Antibody Fv variants against a Pseudomonas DNA breaking-rejoining protein

Our target is a DNA breaking-rejoining protein from Pseudomonas: MKTWIAAVMVAMISLCAHAADTPAPRVEPIAFKAGVDSVVIKQSIKGNQTAEYTFNARAGQVLTVDFKPSKTSAYFNINAKGADSALFNGSIMGNHFLGPLPADGEYTVQVYLMRNAARRAEVASYALSVSLAQGDAAGAKTKR

We start from this antibody Fv: VH: QVQLQESGPGLVKPSQTLSLTCSFSGFSLTGSGEAVGWIRQPSGKGLEWLAYIFGVDIMYHNPSLKSRLTISKDTSKNQVSLKITSVTAADTAVYFCARSYGGTILYWGQGTLVTVSS VL: DIQMTQSTSSLSASVGDRVTITCRASQRINFNLAWYQQKPGKAVKLLIYYSDKLQSGVPSRFSGSGSGTDYTLTISSLQQEDFATYFCQQYRNFPLTFGQGTKLEIK

In silico complex, binder last:
């Protein structure tokens, strides 16, 4: 009977797989229709999985993000493409952002679990609302 | 121990420029979601948002006052300044400095009264 | 622009009463609403943010609720120190706008 030899090899492969890389982010583009101002996303993340929601914007547009997680260990950040640091760090600043976008380009809302919750393979569900308003409607002035 | 202190002229004549300074401590104005700005309250009336300046050097002004408002910051001094040009009696109010996060006002100064009178 | 309406300009109540103050937005604001307390000679104080989140250091007798355009502040058992003017504020969009205020007076 050779079947348990194959089972030992599968178990050893499984142990090696547990030491493998962190999963790639789940990346989803957001599209804002003309005259439509928000998108609501209901999803989940587990462990080290992150979710990244991308969109393009112009300088001076007003971004609003609302985040309602099932776990207090879940957060979001806002990043501008090519920037060295986050525009907004939700683990420090909380679950809501209203503010200007500093440049034309691509932006990412990244959803993640804090390190200890990620190591425990916790699961968080969430509702994420992303809204992008025109700067002229808000009375915005940007430095040029 | 966040603190905000308004400084202003008390009395301004019509057609002149009103200048206000907010000196703050206990935080630094560095992020896109953090703002310092100005809210006013005419006597016996409601609150009116005037302007915010963010850590990323973006400013928002109340469009009802249009080009009369200028907001600026001096990060080396932890100060934010507001100018209102061409003042009238309608600009008589208590002026509050405010620290905002994500649109809510976490901390308010005590306010400074500015009276516009001939 | 989003207009905020507090239809009641003043309320009279006694210590121990349950008090409800209402605020209506001219369009949906997705819970982006804060409540503030103003007393003469005192700094304005944040009570509630994101419609129903209690600010640190605020007594648990204060609570917020609502959705869409209709929001409320509730004081479950009024205390002597709660006589003040209460403002709602939307922060869904610029320009930021406030309700006209509701003055809570002792009966």
């Amino acid at each position: 009977m050779k079947t348990w030899i194959a089972a030992v090899m599968v178990a050893m492969i499984s142990l090696c797989a547990h030491a493998a890389d962190t999963p790639a982010p789940r990346v989803e583009p957001i599209a804002f229709k003309a005259g439509v101002d928000s998108v609501v996303i209901k999803q989940s993340i587990k462990g080290n999985q992150t979710a990244e929601y991308t969109f393009n914007a112009r300088a001076g547009q007003v971004l609003t993000v609302d985040f309602k997680p099932s776990k207090t260990s879940a957060y979001f950040n806002i990043n501008a493409k090519g920037a060295d640091s986050a525009l907004f760090n939700g683990s420090i600043m909380g679950n809501h952002f209203l503010g200007p976008l500093p440049a034309d380009g691509e932006y990412t809302v990244q959803v993640y679990l804090m390190r200890n919750a990620a190591r425990r393979a916790e699961v968080a569900s969430y509702a994420l609302s992303v809204s992008l308003a025109q700067g002229d409607a808000a009375g915005a002035k940007t430095k040029r | 121990q966040v603190q905000l202190q308004e400084s202003g002229p008390g009395l301004v004549k019509p057609s002149q420029t009103l200048s206000l300074t907010c000196s703050f401590s206990g935080f630094s104005l560095t992020g896109s979601g953090e703002a310092v700005g100005w809210i006013r309250q005419p006597s016996g009336k409601g609150l009116e948002w005037l302007a915010y300046i963010f850590g990323v050097d973006i400013m928002y002004h109340n469009p009802s006052l249009k080009s009369r408002l200028t907001i600026s910051k001096d990060t080396s001094k932890n100060q934010v300044s507001l100018k209102i040009t061409s003042v009238t009696a309608a600009d008589t109010a208590v002026y509050f400095c405010a620290r905002s996060y994500g649109g809510t006002i976490l901390y308010w100064g005590q306010g400074t009264l500015v009276t516009v009178s001939s | 622009d989003i207009q905020m309406t507090q239809s009641t300009s003043s309320l009279s109540a006694s210590v121990g009463d349950r008090v409800t103050i209402t605020c209506r937005a001219s369009q949906r604001i997705n819970f982006n609403l804060a409540w503030y307390q103003q007393k003469p000679g005192k700094a304005v104080k944040l009570l509630i943010y994101y419609s129903d989140k209690l600010q640190s250091g605020v007594p648990s007798r204060f609570s917020g609720s609502g959705s869409g355009t209709d929001y409320t502040l509730t004081i479950s058992s009024l205390q002597q120190e709660d006589f003040a003017t209460y403002f709602c504020q939307q922060y869904r969009n610029f320009p930021l706008t406030f309700g006209q205020g509701t003055k809570l007076e002792i009966k």

Antibody residues are marked HC for heavy chain or LC for light chain, and unmarked residues belong to the target. Numbering runs sequentially along each chain. The structures and outcomes I describe are computed predictions, plausible but untested by experiment.

The site lies mostly on beta strands. In its polar part, LC N30 hydrogen-bonds to D66, LC R92 forms a salt bridge with D66, LC N32 hydrogen-bonds to H96, and LC F31 rests on K68. In its greasier part, LC F94 covers V62 and L98, HC F54 and HC I58 meet P100, and HC Y101 lies against F88 and M93. Each step is compared with the parent sequence, the best design up to that point.

Step 1. Within CDR-H2, the substitutions HC M59P and HC Y60T together increase predicted affinity. The methionine's backbone bond to K141 goes, as do the tyrosine's contacts with G60, V62 and A140, and the new residues only graze the target. But HC H61 now hydrogen-bonds to D136, and HC F54 reaches G99. Perhaps the smaller residues let the loop settle differently. We carry both forward.

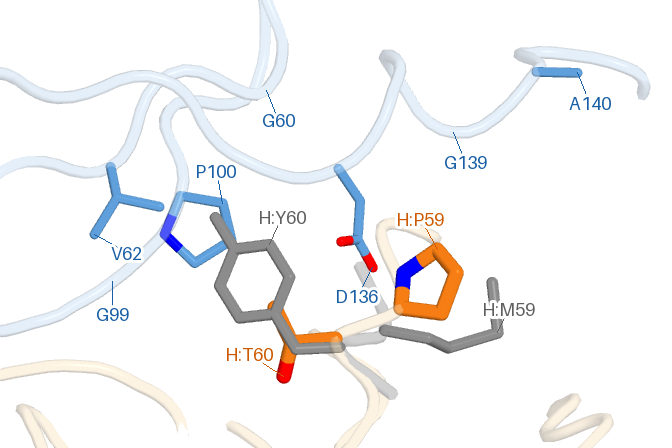
HC M59P and HC Y60T near G60, V62 and D136, with old side chains gray, new ones orange and target residues blue. These views use one predicted model apiece and draw its polar contacts as dashes; some don't hold up in repeat predictions, and the text doesn't count them.

Step 2. As for HC I58M with HC G103M, this variant is predicted to bind more loosely. HC M58 keeps P100 and adds P102, while HC M103, in CDR-H3, presses on L98, which the glycine only brushed. However, the bond from HC H61 to D136 disappears, which may outweigh the added packing. We keep the parent sequence.

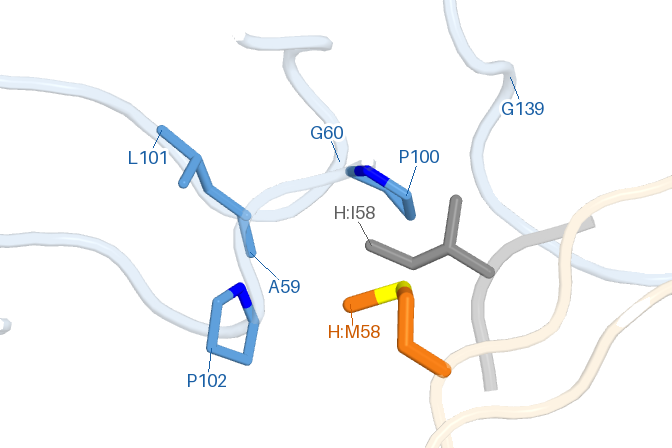
HC I58M beside G60, P100 and P102.

Step 3. HC P59N with LC F94W is likely a major setback. In the parent sequence, the proline skims D136 and G139, and the CDR-L3 phenylalanine sits on V62 and L98. The variant cannot be placed reliably on the target, so we have no new contacts to explain it. Tryptophan may be too bulky here, but that is a guess. Neither substitution stays.

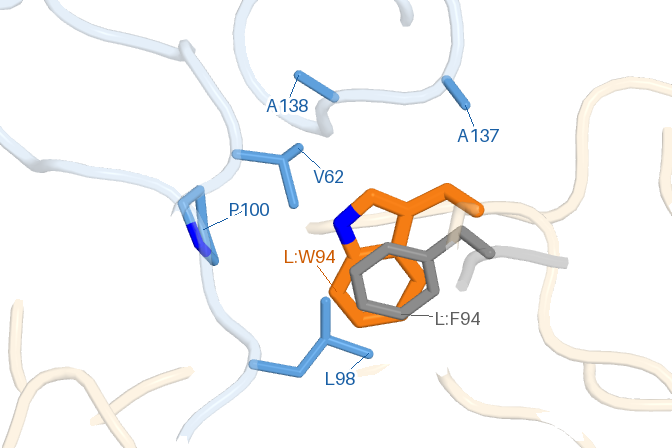
LC F94W with V62, L98 and P100.

Step 4. Upon LC N32Y and LC R92M, the complex is expected to form far less readily. In CDR-L1, the asparagine's hydrogen bonds to D66 and H96 give way to tyrosine packing on T64 and D66. In CDR-L3, methionine cannot replace the arginine's salt bridge to D66. LC Y50 also leaves H96. The target's aspartate seems to need polar partners, and we drop this pair.

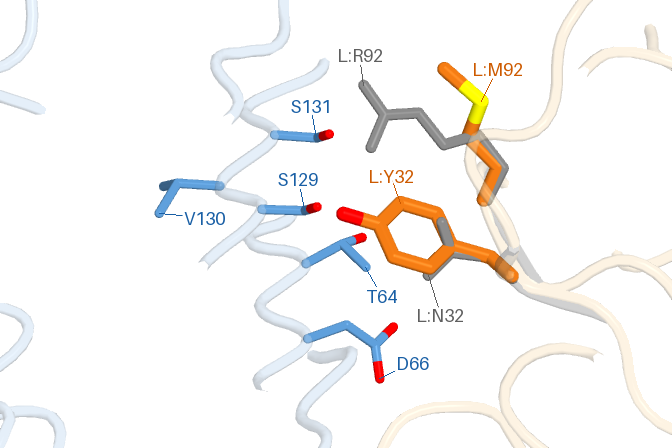
LC N32Y and LC R92M near T64, D66 and S131, with the old binder overlaid on the new pose.

Step 5. After LC Y50F, the modelled binder holds on about as tightly as the parent sequence does. This CDR-L2 ring loses its hydroxyl and trades contact with H96 for contact with D66 and K68, apparently an even exchange. The tyrosine stays.

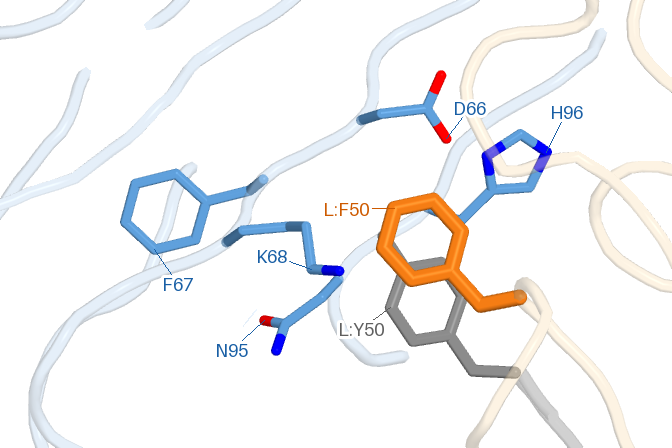
LC Y50F among D66, K68 and H96.

Step 6. Honestly, the mutant with HC P59N and LC Y50K looks like a move backward in the prediction. The lysine swaps the tyrosine's packing on H96 for a salt bridge to D66, which sounds attractive. But HC N59 finds no stable partner, HC F54 loses G99, and HC H61 loses its bond to D136. The rigid proline may have been holding CDR-H2 in shape, though we cannot separate the two substitutions. We keep neither.

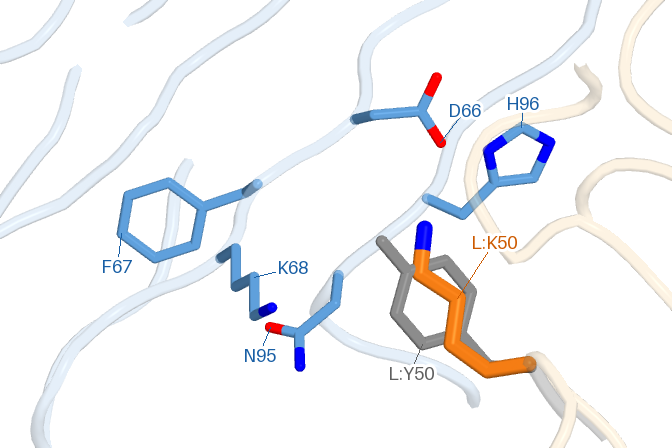
LC Y50K among D66, K68 and H96.

Step 7. Within the binder, HC T60H leaves predicted affinity about the same. Histidine leans on D136, which threonine hardly reached, but the closer contact brings no evident benefit. We stay with threonine.

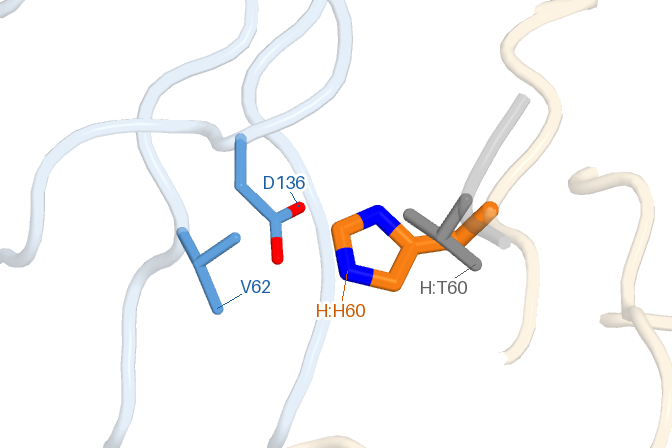
HC T60H near V62 and D136.

Step 8. As for HC I58Y, the computed binding is looser. Tyrosine retains the contact with P100, and it adds both packing on G60 and a hydrogen bond to that residue's backbone. Those contacts do not explain the decline. The isoleucine remains.

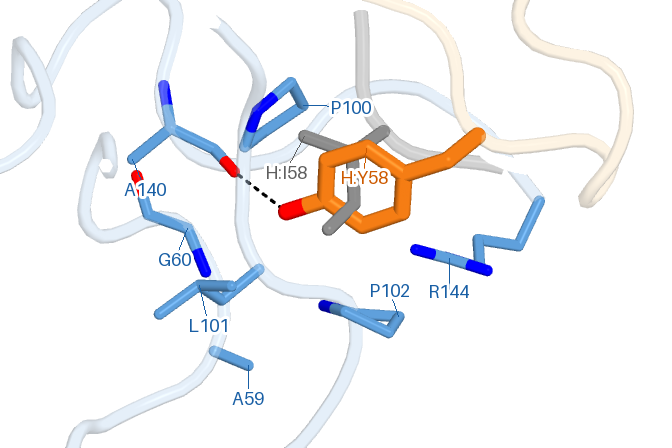
HC I58Y beside G60, P100 and P102.

Step 9. HC Y101Q is likely an improvement. In CDR-H3, the tyrosine lay against F88 and M93, whereas glutamine keeps only M93. Meanwhile, the framework residue HC K66 gains a hydrogen bond to the backbone of D136. Removing the ring may let the antibody seat itself better. This substitution joins the parent sequence.

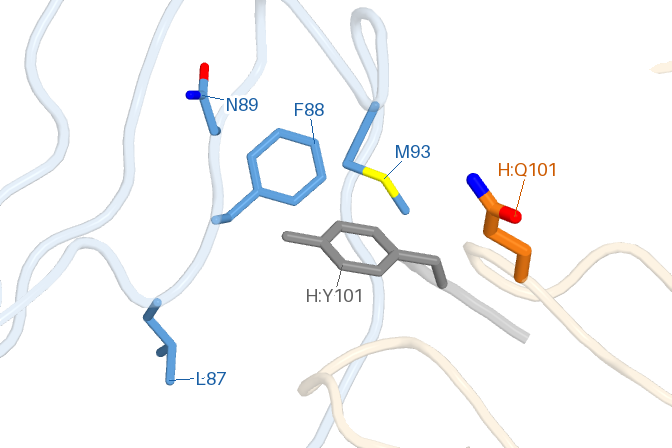
HC Y101Q next to F88 and M93.

Step 10. With HC I58L and LC R92H, the complex is predicted to form less readily. Leucine keeps P100 and adds P102. The arginine makes only glancing contacts in this parent sequence, and histidine reaches less far, missing S38, S129 and S131. LC N30 also loses its hydrogen bond to D66, a possible source of the cost. We set both aside.

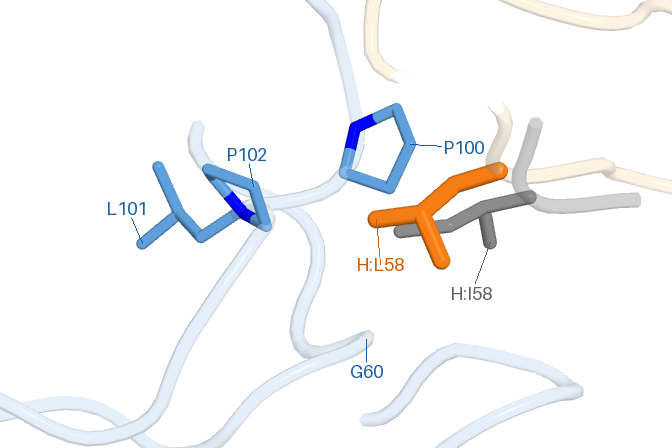
HC I58L beside P100 and P102.

Step 11. After HC H61Y and LC N32Y, the binder is expected to hold on far more loosely than the parent sequence. The pose shifts, with HC Y61 lying on K141 and the histidine's bonds to D136 gone. LC Y32 again replaces hydrogen bonds to D66 and H96 with packing on T64 and D66. HC K66 also lets go of D136, and HC G102 of H96. Disturbing both polar regions at once probably explains the size of the drop. Neither substitution is kept.

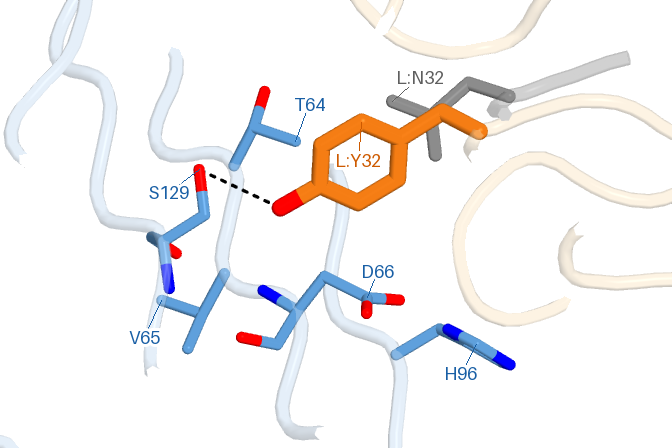
LC N32Y near T64, D66 and H96.

Step 12. Frankly, the mutant with HC G102T and LC F31D looks like an improvement in the model. Threonine preserves the glycine's backbone bond to H96 and adds packing on H96 and F97. Aspartate forms a salt bridge with K68, where phenylalanine simply rested. Nearby, LC N30 settles against D66, LC Y50 hydrogen-bonds to D66, and LC R92 hydrogen-bonds to S38. Either substitution could be responsible, and both go forward.

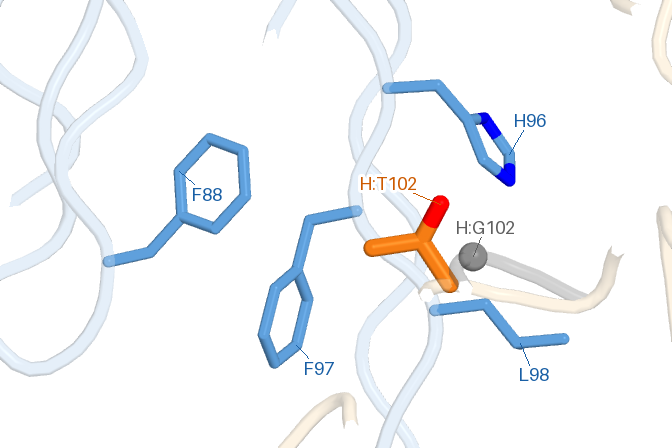
HC G102T alongside H96, F97 and L98.

Step 13. Within the binder, HC T102R and LC N30S together decrease predicted affinity. The long arginine reaches M93 but gives up the threonine's hold on H96 and F97. Serine appears too short to keep the asparagine's hydrogen bonds to D66 and K68, and LC R92 switches from S38 to S129. The parent sequence stands.

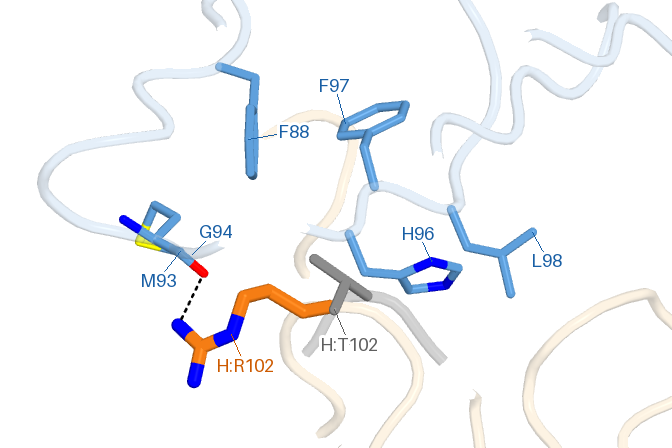
HC T102R near M93, H96 and F97.

Step 14. As for HC P59Y with LC D31W, the modelled binding is looser. Tyrosine engages G139, A140 and K141, where proline only skimmed D136. The pose shifts, and CDR-H2 gains other contacts near the target's tail, but HC H61 loses its backbone bond to D136, HC I58 leaves G60, and HC S32 leaves F97. Tryptophan touches K68 without pairing with its charge. The losses seem to outweigh the gains, and we keep neither.

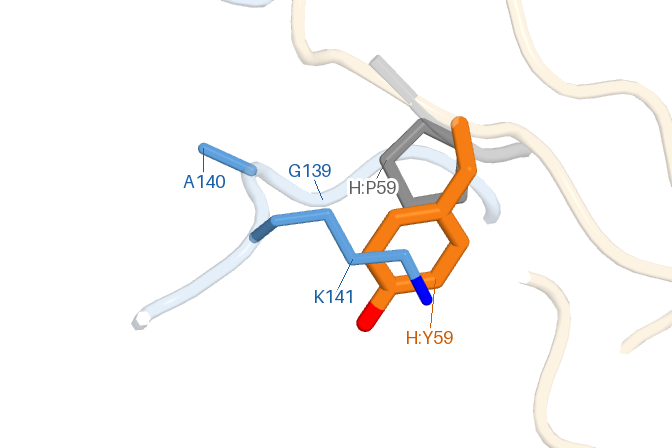
HC P59Y with G139, A140 and K141.

The best design overall comes from step 12 and is predicted to be far better than the start. It carries HC M59P, HC Y60T, HC Y101Q, HC G102T and LC F31D.

Here is its sequence: VH: QVQLQESGPGLVKPSQTLSLTCSFSGFSLTGSGEAVGWIRQPSGKGLEWLAYIFGVDIPTHNPSLKSRLTISKDTSKNQVSLKITSVTAADTAVYFCARSQTGTILYWGQGTLVTVSS VL: DIQMTQSTSSLSASVGDRVTITCRASQRINDNLAWYQQKPGKAVKLLIYYSDKLQSGVPSRFSGSGSGTDYTLTISSLQQEDFATYFCQQYRNFPLTFGQGTKLEIK

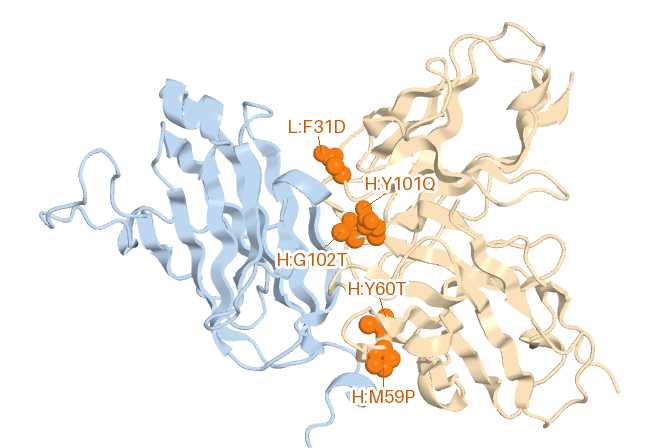
The whole final complex, with the target pale blue, the binder pale orange and side chains that differ from the start as orange spheres.

So what does this target want? Around D66, K68 and H96, the predictions favor polar partners: asparagines at LC 30 and LC 32, aspartate at LC 31 and arginine at LC 92. At LC 50, tyrosine and phenylalanine fare alike where compared. In CDR-H3, they favor glutamine at HC 101 against M93, and a compact threonine at HC 102 against H96 and F97.

They also favor keeping HC H61 and HC K66 on D136, with proline at HC 59 and threonine or histidine at HC 60. The hydrophobic contacts rest on HC F54 and HC I58 at P100, and on LC F94 at V62 and L98.

The predictions argue against tyrosine at HC 58. Tyrosine at LC 32 or HC 61, tryptophan at LC 94 and replacing HC P59 also look unfavorable, though these appear only in paired substitutions. Above all, they discourage adding packing at the expense of the hydrogen bonds and salt bridges to D66, K68, H96 and D136.